Designing a minibinder against an enterobacterial core-binding domain

A phenylalanine juts from a helix of the target, a core-binding (CB) domain-containing protein from Enterobacterales. Around it lie two glutamates, further hydrophobic side chains and a loop with accessible backbone. The binder is a 65-residue miniprotein with three helices. Nothing here has been made or tested, and all structures and binding effects are predictions.

Target sequence: MTFEQLLEEYFFARLLRPDTQSCYCTAVNQFTHWRNVLPAEVTPHMVLEWRHYLLNVRCIKPVSWNHYMRHMRALYNFAIEQGLLEQFINPFQKTSLWESRKKKKTLTRE

Starting binder: SEEEAERRARRRMRRYRKTFLPYVAEYGVEGVAKNKYRQFLRKGPSQFRLFLEFLEELERELRRQ

Computed backbone of the complex, before any changes:
């Protein structure tokens, strides 16, 4: 399943205004332009790398980062709830990012 | 093929039947169809017709209740 297919499924299942649809497309495009991967391949660690890239390399405003995060989180919650992705864990949830940070620290010490 | 595309479309409609039932109850067939029309522009009139038939069936179900 591609991000385009996931967006199509989400837009079909929801009564979204065009402006809201554009926001989801923008968030997905920001992610896929940074890293060309399938939705199922996204990990919490990858999301932390994306945060670093956007905030420190691209220097976007924190409010813009929060905006992208909200849309990606909602998209993945939908995908998991509908069984479109087999994973239980949304990589954009705060809990998932917390666990990824703990694993990164462990690997770095080794 | 067009036949495979119609099978996929019907499968999707069945998947979201419970999702669309309250949409039709609140906004009617026309309201839901207007929201989704742009999504069907590239798919062609036959798939949009299938979607309209799906919404009309939901409307008939609501009237029976």
């Amino acid at each position: 399943m591609t991000f385009e297919q996931l967006l199509e499924e989400y837009f079909f299942a929801r009564l979204l205004r065009p402006d809201t649809q554009s926001c989801y497309c923008t968030a997905v495009n920001q992610f896929t332009h940074w890293r060309n991967v399938l939705p199922a391949e996204v990990t919490p660690h990858m999301v932390l790398e994306w945060r670093h890239y956007l905030l420190n390399v691209r220097c976007i405003k924190p409010v813009s980062w929060n905006h992208y995060m909200r849309h990606m989180r909602a998209l993945y919650n939908f995908a998991i709830e509908q069984g479109l992705l087999e994973q239980f864990i949304n990589p954009f949830q705060k809990t998932s990012l917390w666990e990824s940070r703990k694993k990164k620290k462990t690997l770095t010490r080794e | 093929s067009e036949e495979e595309a119609e099978r996929r479309a019907r499968r999707r409609m069945r998947r979201y039947r419970k999702t669309f039932l309250p949409y039709v109850a609140e906004y009617g067939v026309e309201g839901v169809a207007k929201n989704k029309y742009r999504q069907f522009l590239r798919k062609g009139p036959s798939q949009f017709r299938l979607f309209l038939e799906f919404l009309e069936e939901l409307e008939r179900e609501l009237r029976r209740q």

At the start, binder Arg12, Tyr16, Phe20, Lys36, Phe40 and Phe51 surround that phenylalanine, target Phe12. Substitutions are always in the binder, and each mutant is compared with the parent, the best design so far.

What happens with glutamate in place of both Arg12 and Thr19, on helix 1? Result: predicted affinity increases, and this mutant becomes the parent. Arg12 lay against target Phe12 and formed salt bridges with target Glu8 and Glu9, whereas Glu12 faces the like charge of Glu9, which hardly explains a gain. However, Glu19 reaches target Gln82 with a hydrogen bond that the short threonine lacked, and binder Gln39 gains one to the backbone of target Phe12. These may outweigh the loss.

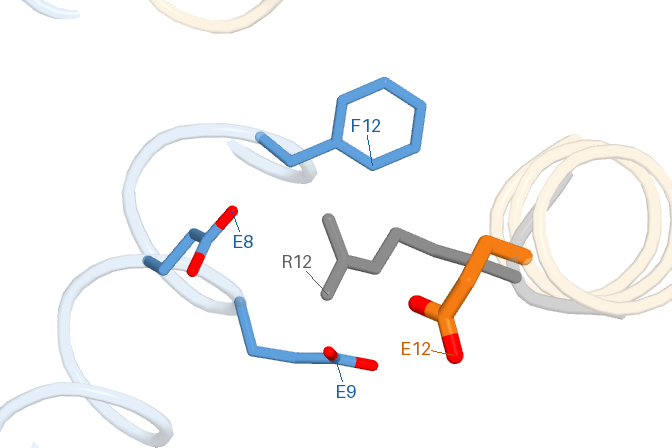
Glutamate in place of Arg12 near target Glu8, Glu9 and Phe12, with the old side chain gray, the new one orange and target residues blue. Throughout, dashed lines are the polar contacts of just the one model drawn; the text counts only contacts that most of the models share.

How does the binder fare with tryptophan in place of Tyr16 and lysine in place of Phe20 on helix 1, plus tyrosine in place of Val32 and arginine in place of Lys36 on helix 2? Result: the set is predicted to be strongly deleterious, and the parent stays. No reliable complex emerges. Val32 only grazed the target, but Tyr16 hydrogen-bonded to target Glu9 and nestled among Phe12, Ala13, Phe78 and Gln82, while Phe20 and Lys36 flanked target Phe12. Any of these close fits may have been spoiled.

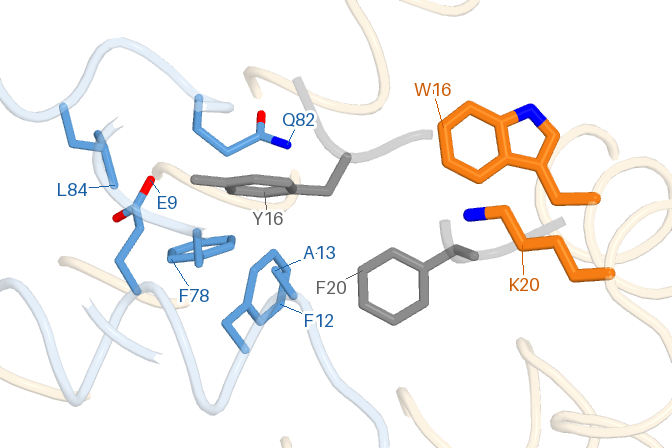
Trp16 and Lys20 overlaid on the parent's pose, near target Glu9, Phe12, Ala13 and Phe78.

What about phenylalanine in place of Gln39 and tyrosine in place of Lys43, both on helix 2? Result: predicted affinity decreases sharply, so neither is kept. Gln39 hydrogen-bonded to the backbone of target Glu8 and Phe12, and Lys43 paired with the charge of Glu8. Losing both polar links may be too much for this parent, though the mutant's placement is too uncertain to tell.

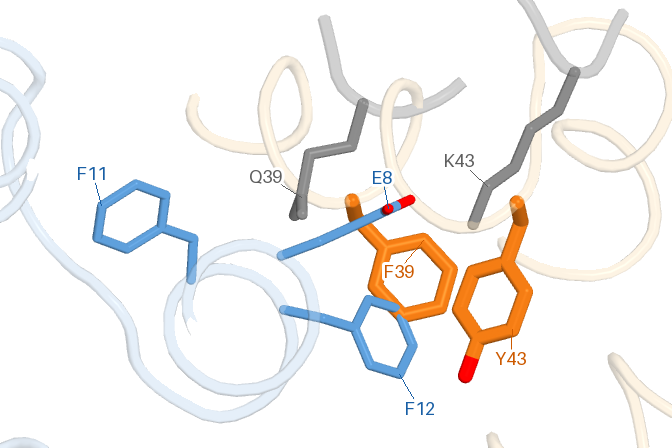
Phe39 and Tyr43 overlaid on the parent's pose, beside target Glu8, Phe11 and Phe12.

What follows from glutamine in place of Glu19 and arginine in place of Gln39? Result: the pair is predicted to destabilize the complex greatly and is dropped. Glutamine could in principle still bond to target Gln82, and arginine might suit the nearby glutamates, yet no dependable binding mode appears. The longer arginine may fit poorly where Gln39 met target Phe11 and Phe12.

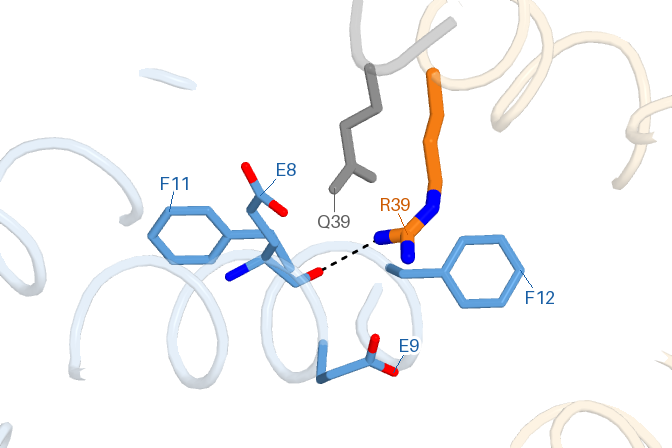
Arg39 near target Glu8, Glu9, Phe11 and Phe12.

Suppose the binder has methionine in place of Glu12, glutamine in place of Lys36, tyrosine in place of Lys43 and, on helix 3, arginine in place of Glu56: what then? Result: predicted affinity falls steeply, and the parent stands. Met12 settles against target Glu9 and Phe12, Tyr43 hydrogen-bonds to target Glu8, and Arg56 makes no lasting contact. But Lys36 bonded to the backbone of target Phe11, Phe12 and Arg14, and Gln36 gives up both the Arg14 bond and the packing against Phe12. Binder Gln39 also loses its backbone bonds, so a loosened helix 2 is a plausible cause.

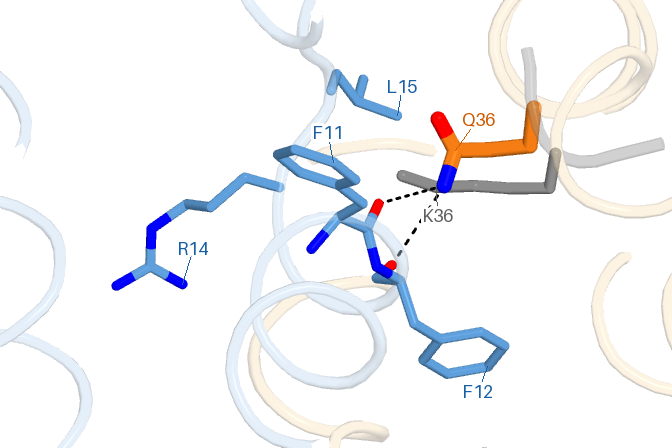
Gln36 beside target Phe11, Phe12, Arg14 and Leu15.

What is the effect of alanine in place of Glu12 and glutamine in place of Tyr23, on helix 1? Result: the pair is predicted to be neutral and is not adopted. Ala12 removes the like-charge pairing but only brushes target Phe12. Gln23 preserves the tyrosine's hydrogen bond to the backbone of target Ala13 and its contact with Leu15, while losing Arg14. Small gains and losses may cancel.

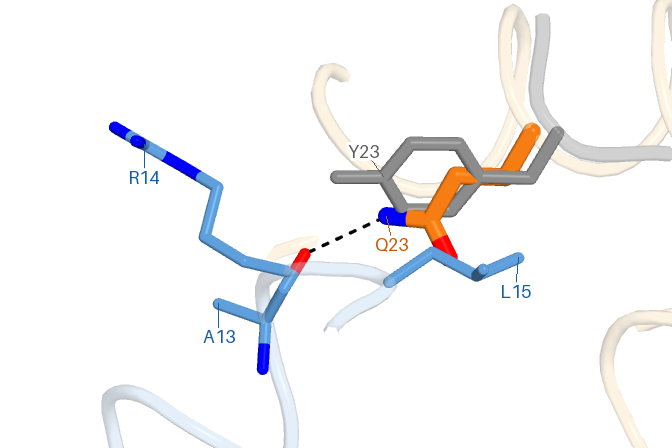
Gln23 beside target Ala13, Arg14 and Leu15.

How does a mutant with lysine in place of Glu19 and leucine in place of Lys36 compare? Result: it is predicted to be highly deleterious and is set aside. It cannot be placed reliably. Leucine has no amino group to donate hydrogen bonds to the target's backbone carbonyls, and Lys19 reverses the charge of the residue that bonded to target Gln82.

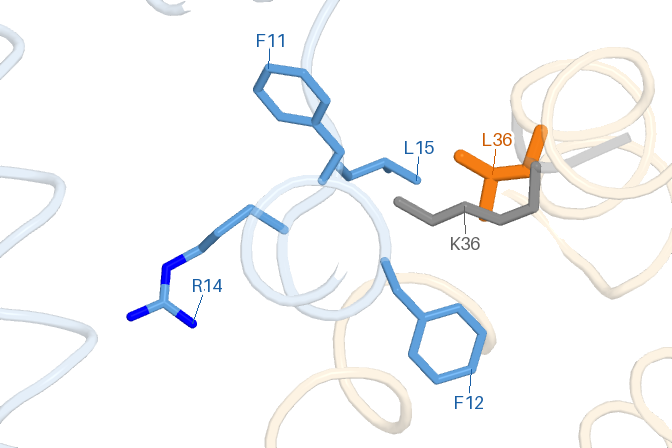
Leu36 overlaid on the parent's pose, near target Phe11, Phe12 and Arg14.

What comes of glutamate in place of Phe20 and, on helix 3, methionine in place of Phe51? Result: predicted affinity decreases greatly, leaving the parent unchanged. Both original rings rested against target Phe12, and without them the model finds no convincing arrangement. A carboxylate is probably a poor neighbor for that nonpolar ring.

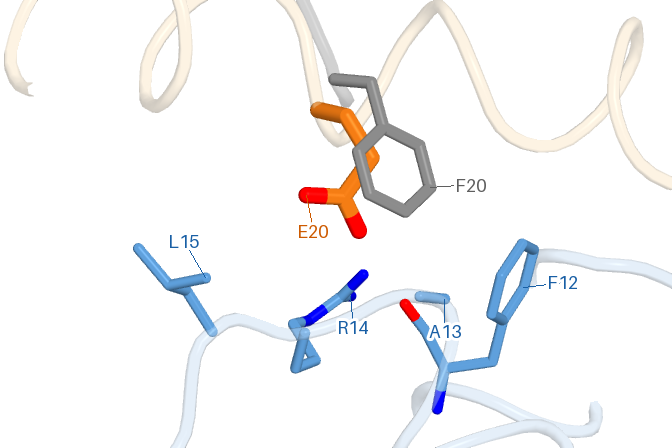
Glu20 overlaid on the parent's pose, near target Phe12 and Ala13.

And with proline in place of Tyr27, on helix 1, and tyrosine in place of Lys36? Result: the pair is predicted to destabilize the complex severely, and the parent remains. The binding geometry is unresolved. Tyr27 covered target Leu15, and proline may also distort the helix, while a rigid ring at 36 is unlikely to reproduce lysine's backbone bonds.

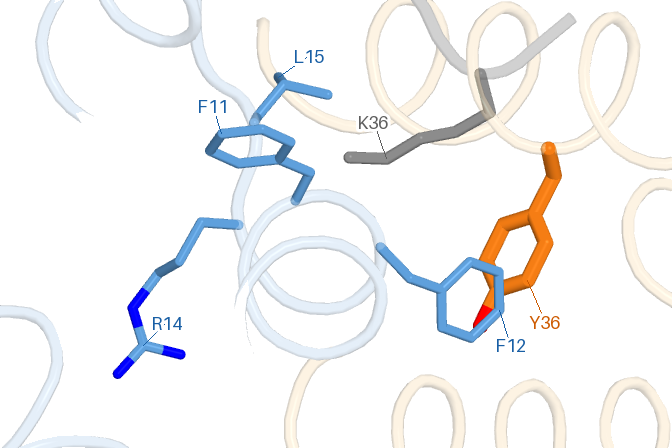
Tyr36 overlaid on the parent's pose, near target Phe11, Phe12 and Arg14.

What happens with leucine in place of Glu12 and phenylalanine in place of Gln39? Result: the pair is predicted to be beneficial and gives the new parent. Leu12 trades an unfavorable charge for nonpolar contact with target Phe12. Phe39 gives up glutamine's hydrogen bonds but lies across target Glu8, Phe11 and Phe12. Better burial of the target's rings is a likely explanation. Phe39 also appeared in an earlier, much poorer mutant, so its setting evidently matters.

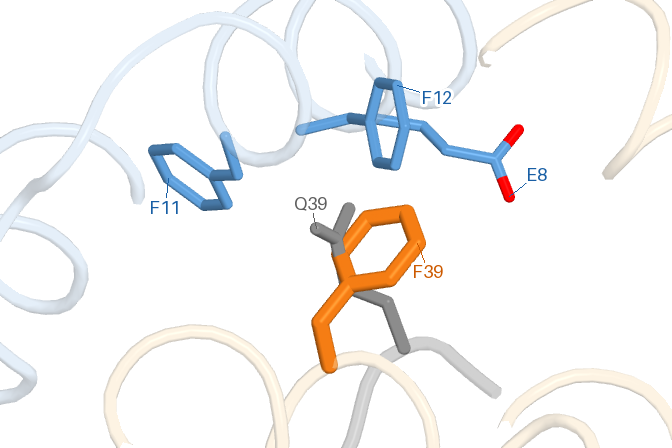
Phe39 beside target Glu8, Phe11 and Phe12.

How about threonine in place of Arg15 and methionine in place of Tyr16, neighbors on helix 1? Result: predicted affinity drops sharply, and both are discarded. No trustworthy complex is modelled. Arg15 linked target Glu9 to the backbone of Gln82, a span that threonine probably cannot cover, and methionine lacks both the ring and the hydroxyl of Tyr16.

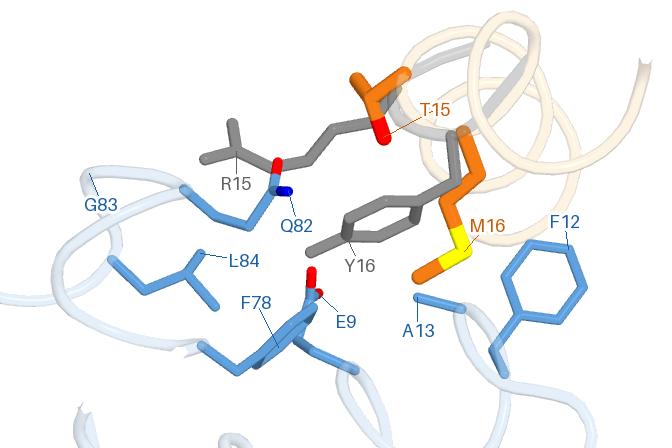
Met16 and Thr15 overlaid on the parent's pose, near target Glu9, Phe12, Phe78 and Gln82.

What if the binder carries threonine in place of Arg15, tyrosine in place of Phe20, tryptophan in place of Asn35 and arginine in place of Lys43? Result: the set is predicted to be strongly deleterious, so the parent is retained. The mutant's position is uncertain. The links made by Arg15 are again removed, and tryptophan may crowd the spot where Asn35, on helix 2, touched target Leu15 and bonded to the backbone of Leu16.

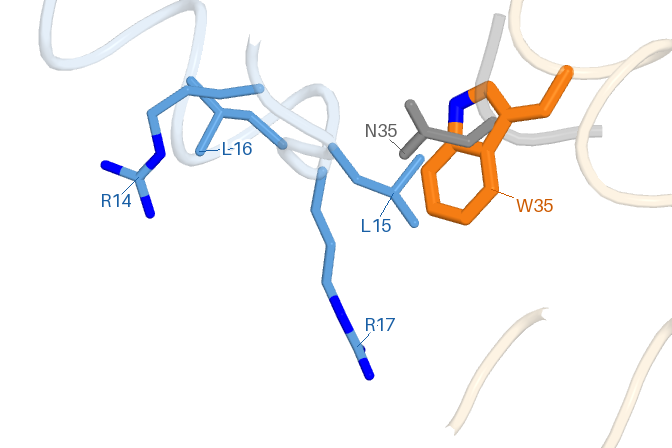
Trp35 near target Arg14, Leu15, Leu16 and Arg17.

What follows from asparagine in place of both Arg8 and Leu12, valine in place of Asn35 and isoleucine in place of Lys36? Result: predicted affinity decreases steeply, and none is carried forward. No credible binding mode remains. Helix 1 loses the salt bridge from Arg8 to target Glu8 and a nonpolar partner for target Phe12, while the branched side chains on helix 2 cannot hydrogen-bond to the target's backbone. The blame cannot be apportioned.

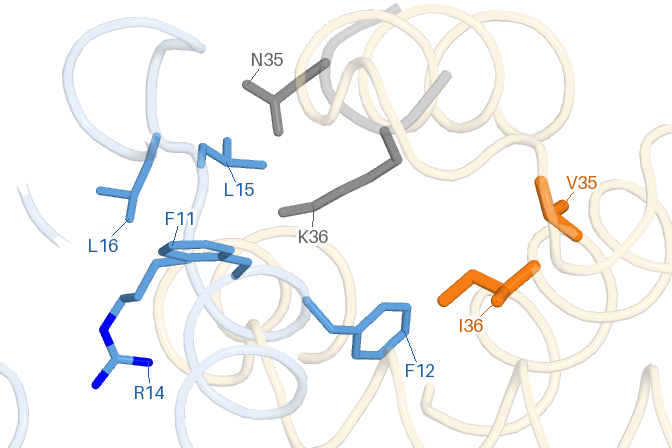
Ile36 and Val35 overlaid on the parent's pose, near target Phe12, Arg14, Leu15 and Leu16.

How does the binder fare with leucine in place of Ala5, aspartate in place of Glu19, tyrosine in place of Lys43 and arginine in place of Glu56? Result: the set is predicted to stabilize the complex, and this mutant becomes the parent. The shorter Asp19 exchanges the bond to target Gln82 for a salt bridge with target Arg14. Tyr43 replaces lysine's salt bridge to target Glu8 with a hydrogen bond and packing. Positions 5 and 56 make no persistent contact, so the gain more likely comes from 19 or 43, though neither is isolated.

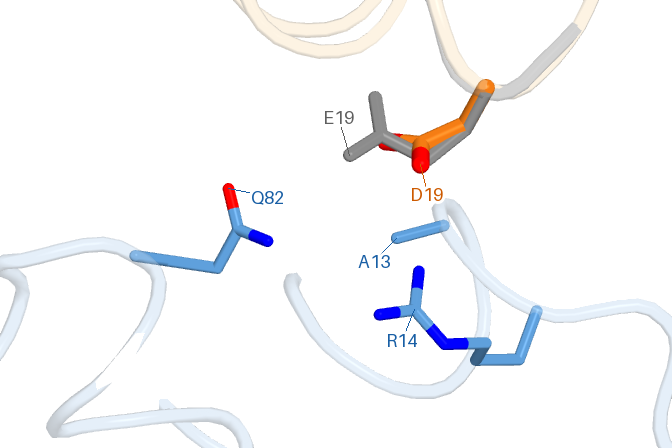
Asp19 near target Ala13, Arg14 and Gln82.

What about lysine in place of Phe20 and tyrosine in place of Phe51? Result: the pair is predicted to be highly deleterious and is not kept. Both new residues still touch target Phe12, and Lys20 even bonds to its backbone. However, binder Lys36 loses its own bond to that backbone, and binder Tyr23 shifts its bond from target Ala13 to Leu15. Polar groups may unsettle the pocket around the ring.

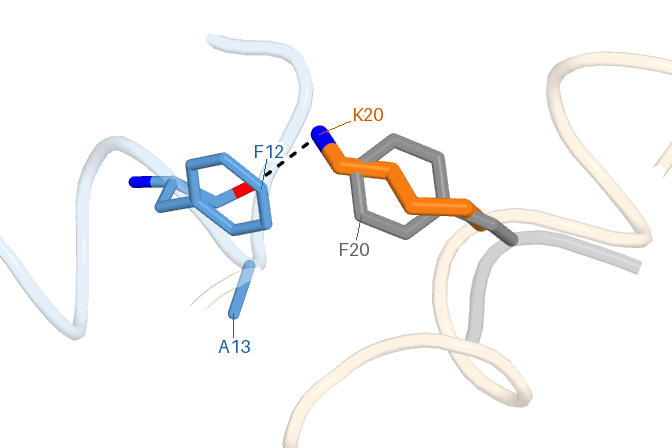
Lys20 beside target Phe12 and Ala13.

What is the effect of aspartate in place of Asn35 and serine in place of Arg42, on helix 2? Result: predicted affinity is about unchanged, and the parent stays. Asp35 keeps the contact with target Leu15 but loses the backbone bond to Leu16, suggesting that this bond is dispensable. Position 42 does not engage the target consistently in either form.

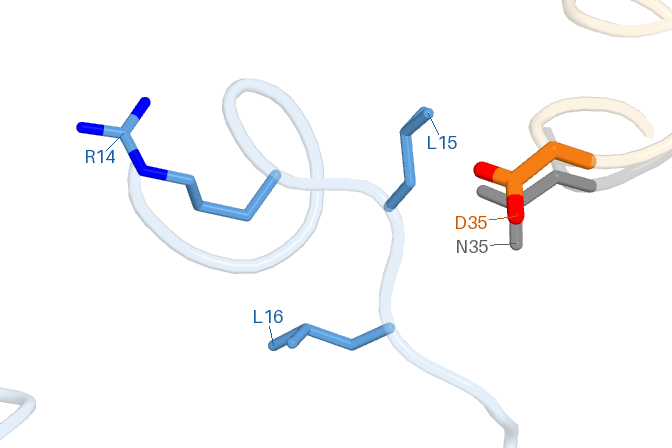
Asp35 beside target Arg14, Leu15 and Leu16.

What comes of aspartate in place of Lys36 and tyrosine in place of Phe51? Result: the pair is predicted to destabilize the complex greatly and is dropped. The model offers no dependable placement. Aspartate is short and negative, probably a poor match for the backbone carbonyls that lysine reached, and Tyr51 again adds a hydroxyl near target Phe12.

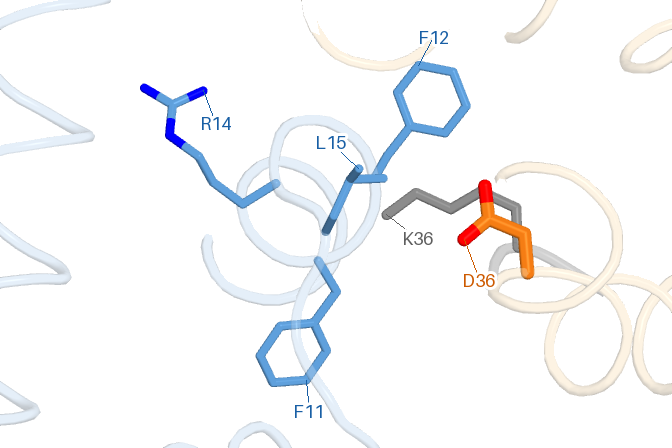
Asp36 overlaid on the parent's pose, near target Phe11, Phe12 and Arg14.

What happens with glutamate in place of Asp19, methionine in place of Phe20, and tyrosine in place of both Arg38 and Phe39? Result: predicted affinity decreases, and the parent holds. Glu19 returns to target Gln82, abandoning the Arg14 salt bridge, and Met20 touches target Ala13 instead of Phe12. Tyr38 loses a glancing contact with target Pro18. Tyr39 keeps its packing and adds a bond to the backbone of target Glu8, but this apparently does not compensate, especially as binder Arg15 also loses its salt bridge to target Glu9.

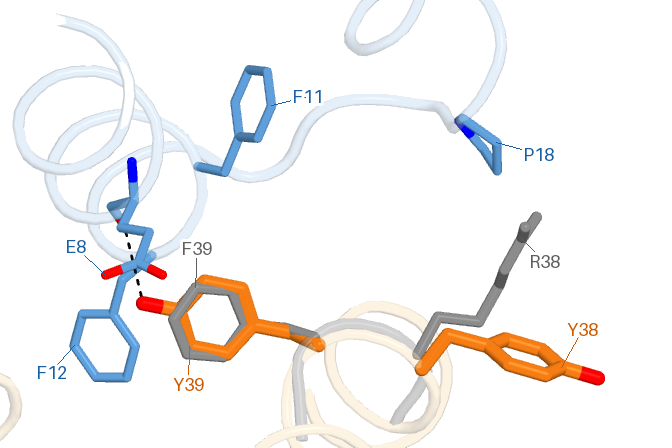
Tyr39 and Tyr38 with target Glu8, Phe11, Phe12 and Pro18.

The best design carries Leu5, Leu12, Asp19, Phe39, Tyr43 and Arg56. Its predicted affinity is far higher than that of the starting binder, and its interface is modelled with confidence.

Final binder: SEEELERRARRLMRRYRKDFLPYVAEYGVEGVAKNKYRFFLRYGPSQFRLFLEFLRELERELRRQ

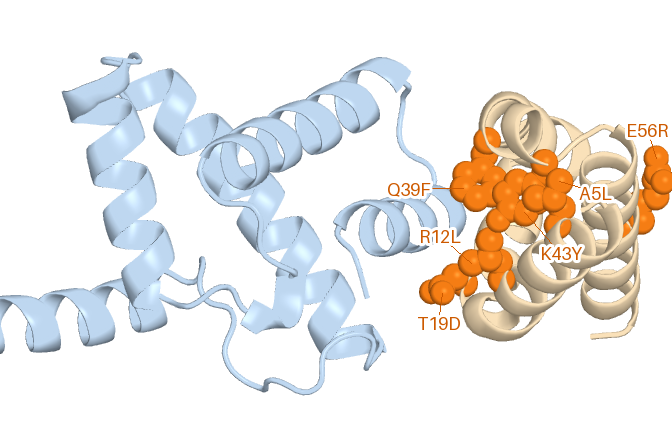
The whole final complex, with the target pale blue, the binder pale orange and side chains that differ from the start as orange spheres.

The predictions favor a hydrophobic enclosure for target Phe12, built from binder Leu12, Tyr16, Phe20, Phe39, Phe40 and Phe51. They also favor lysine at binder position 36, where it bonds to the backbone of target Phe11, Phe12 and Arg14. At the rim, the preferred design sets Arg8, Arg11, Arg15 and the hydroxyls of Tyr16 and Tyr43 against target Glu8 and Glu9, an acid at 19 against target Arg14, and Tyr23 and Tyr27 over target Leu15. Binder positions 23 and 35 appear to tolerate modest polar substitutions.

The predictions disfavor charged or more polar side chains at 20 and 51, and any replacement tried for Arg15, Tyr16 or Lys36. Because every mutant combines substitutions, these preferences are inferred from recurring patterns, and a residue that fares poorly in one setting may suit another.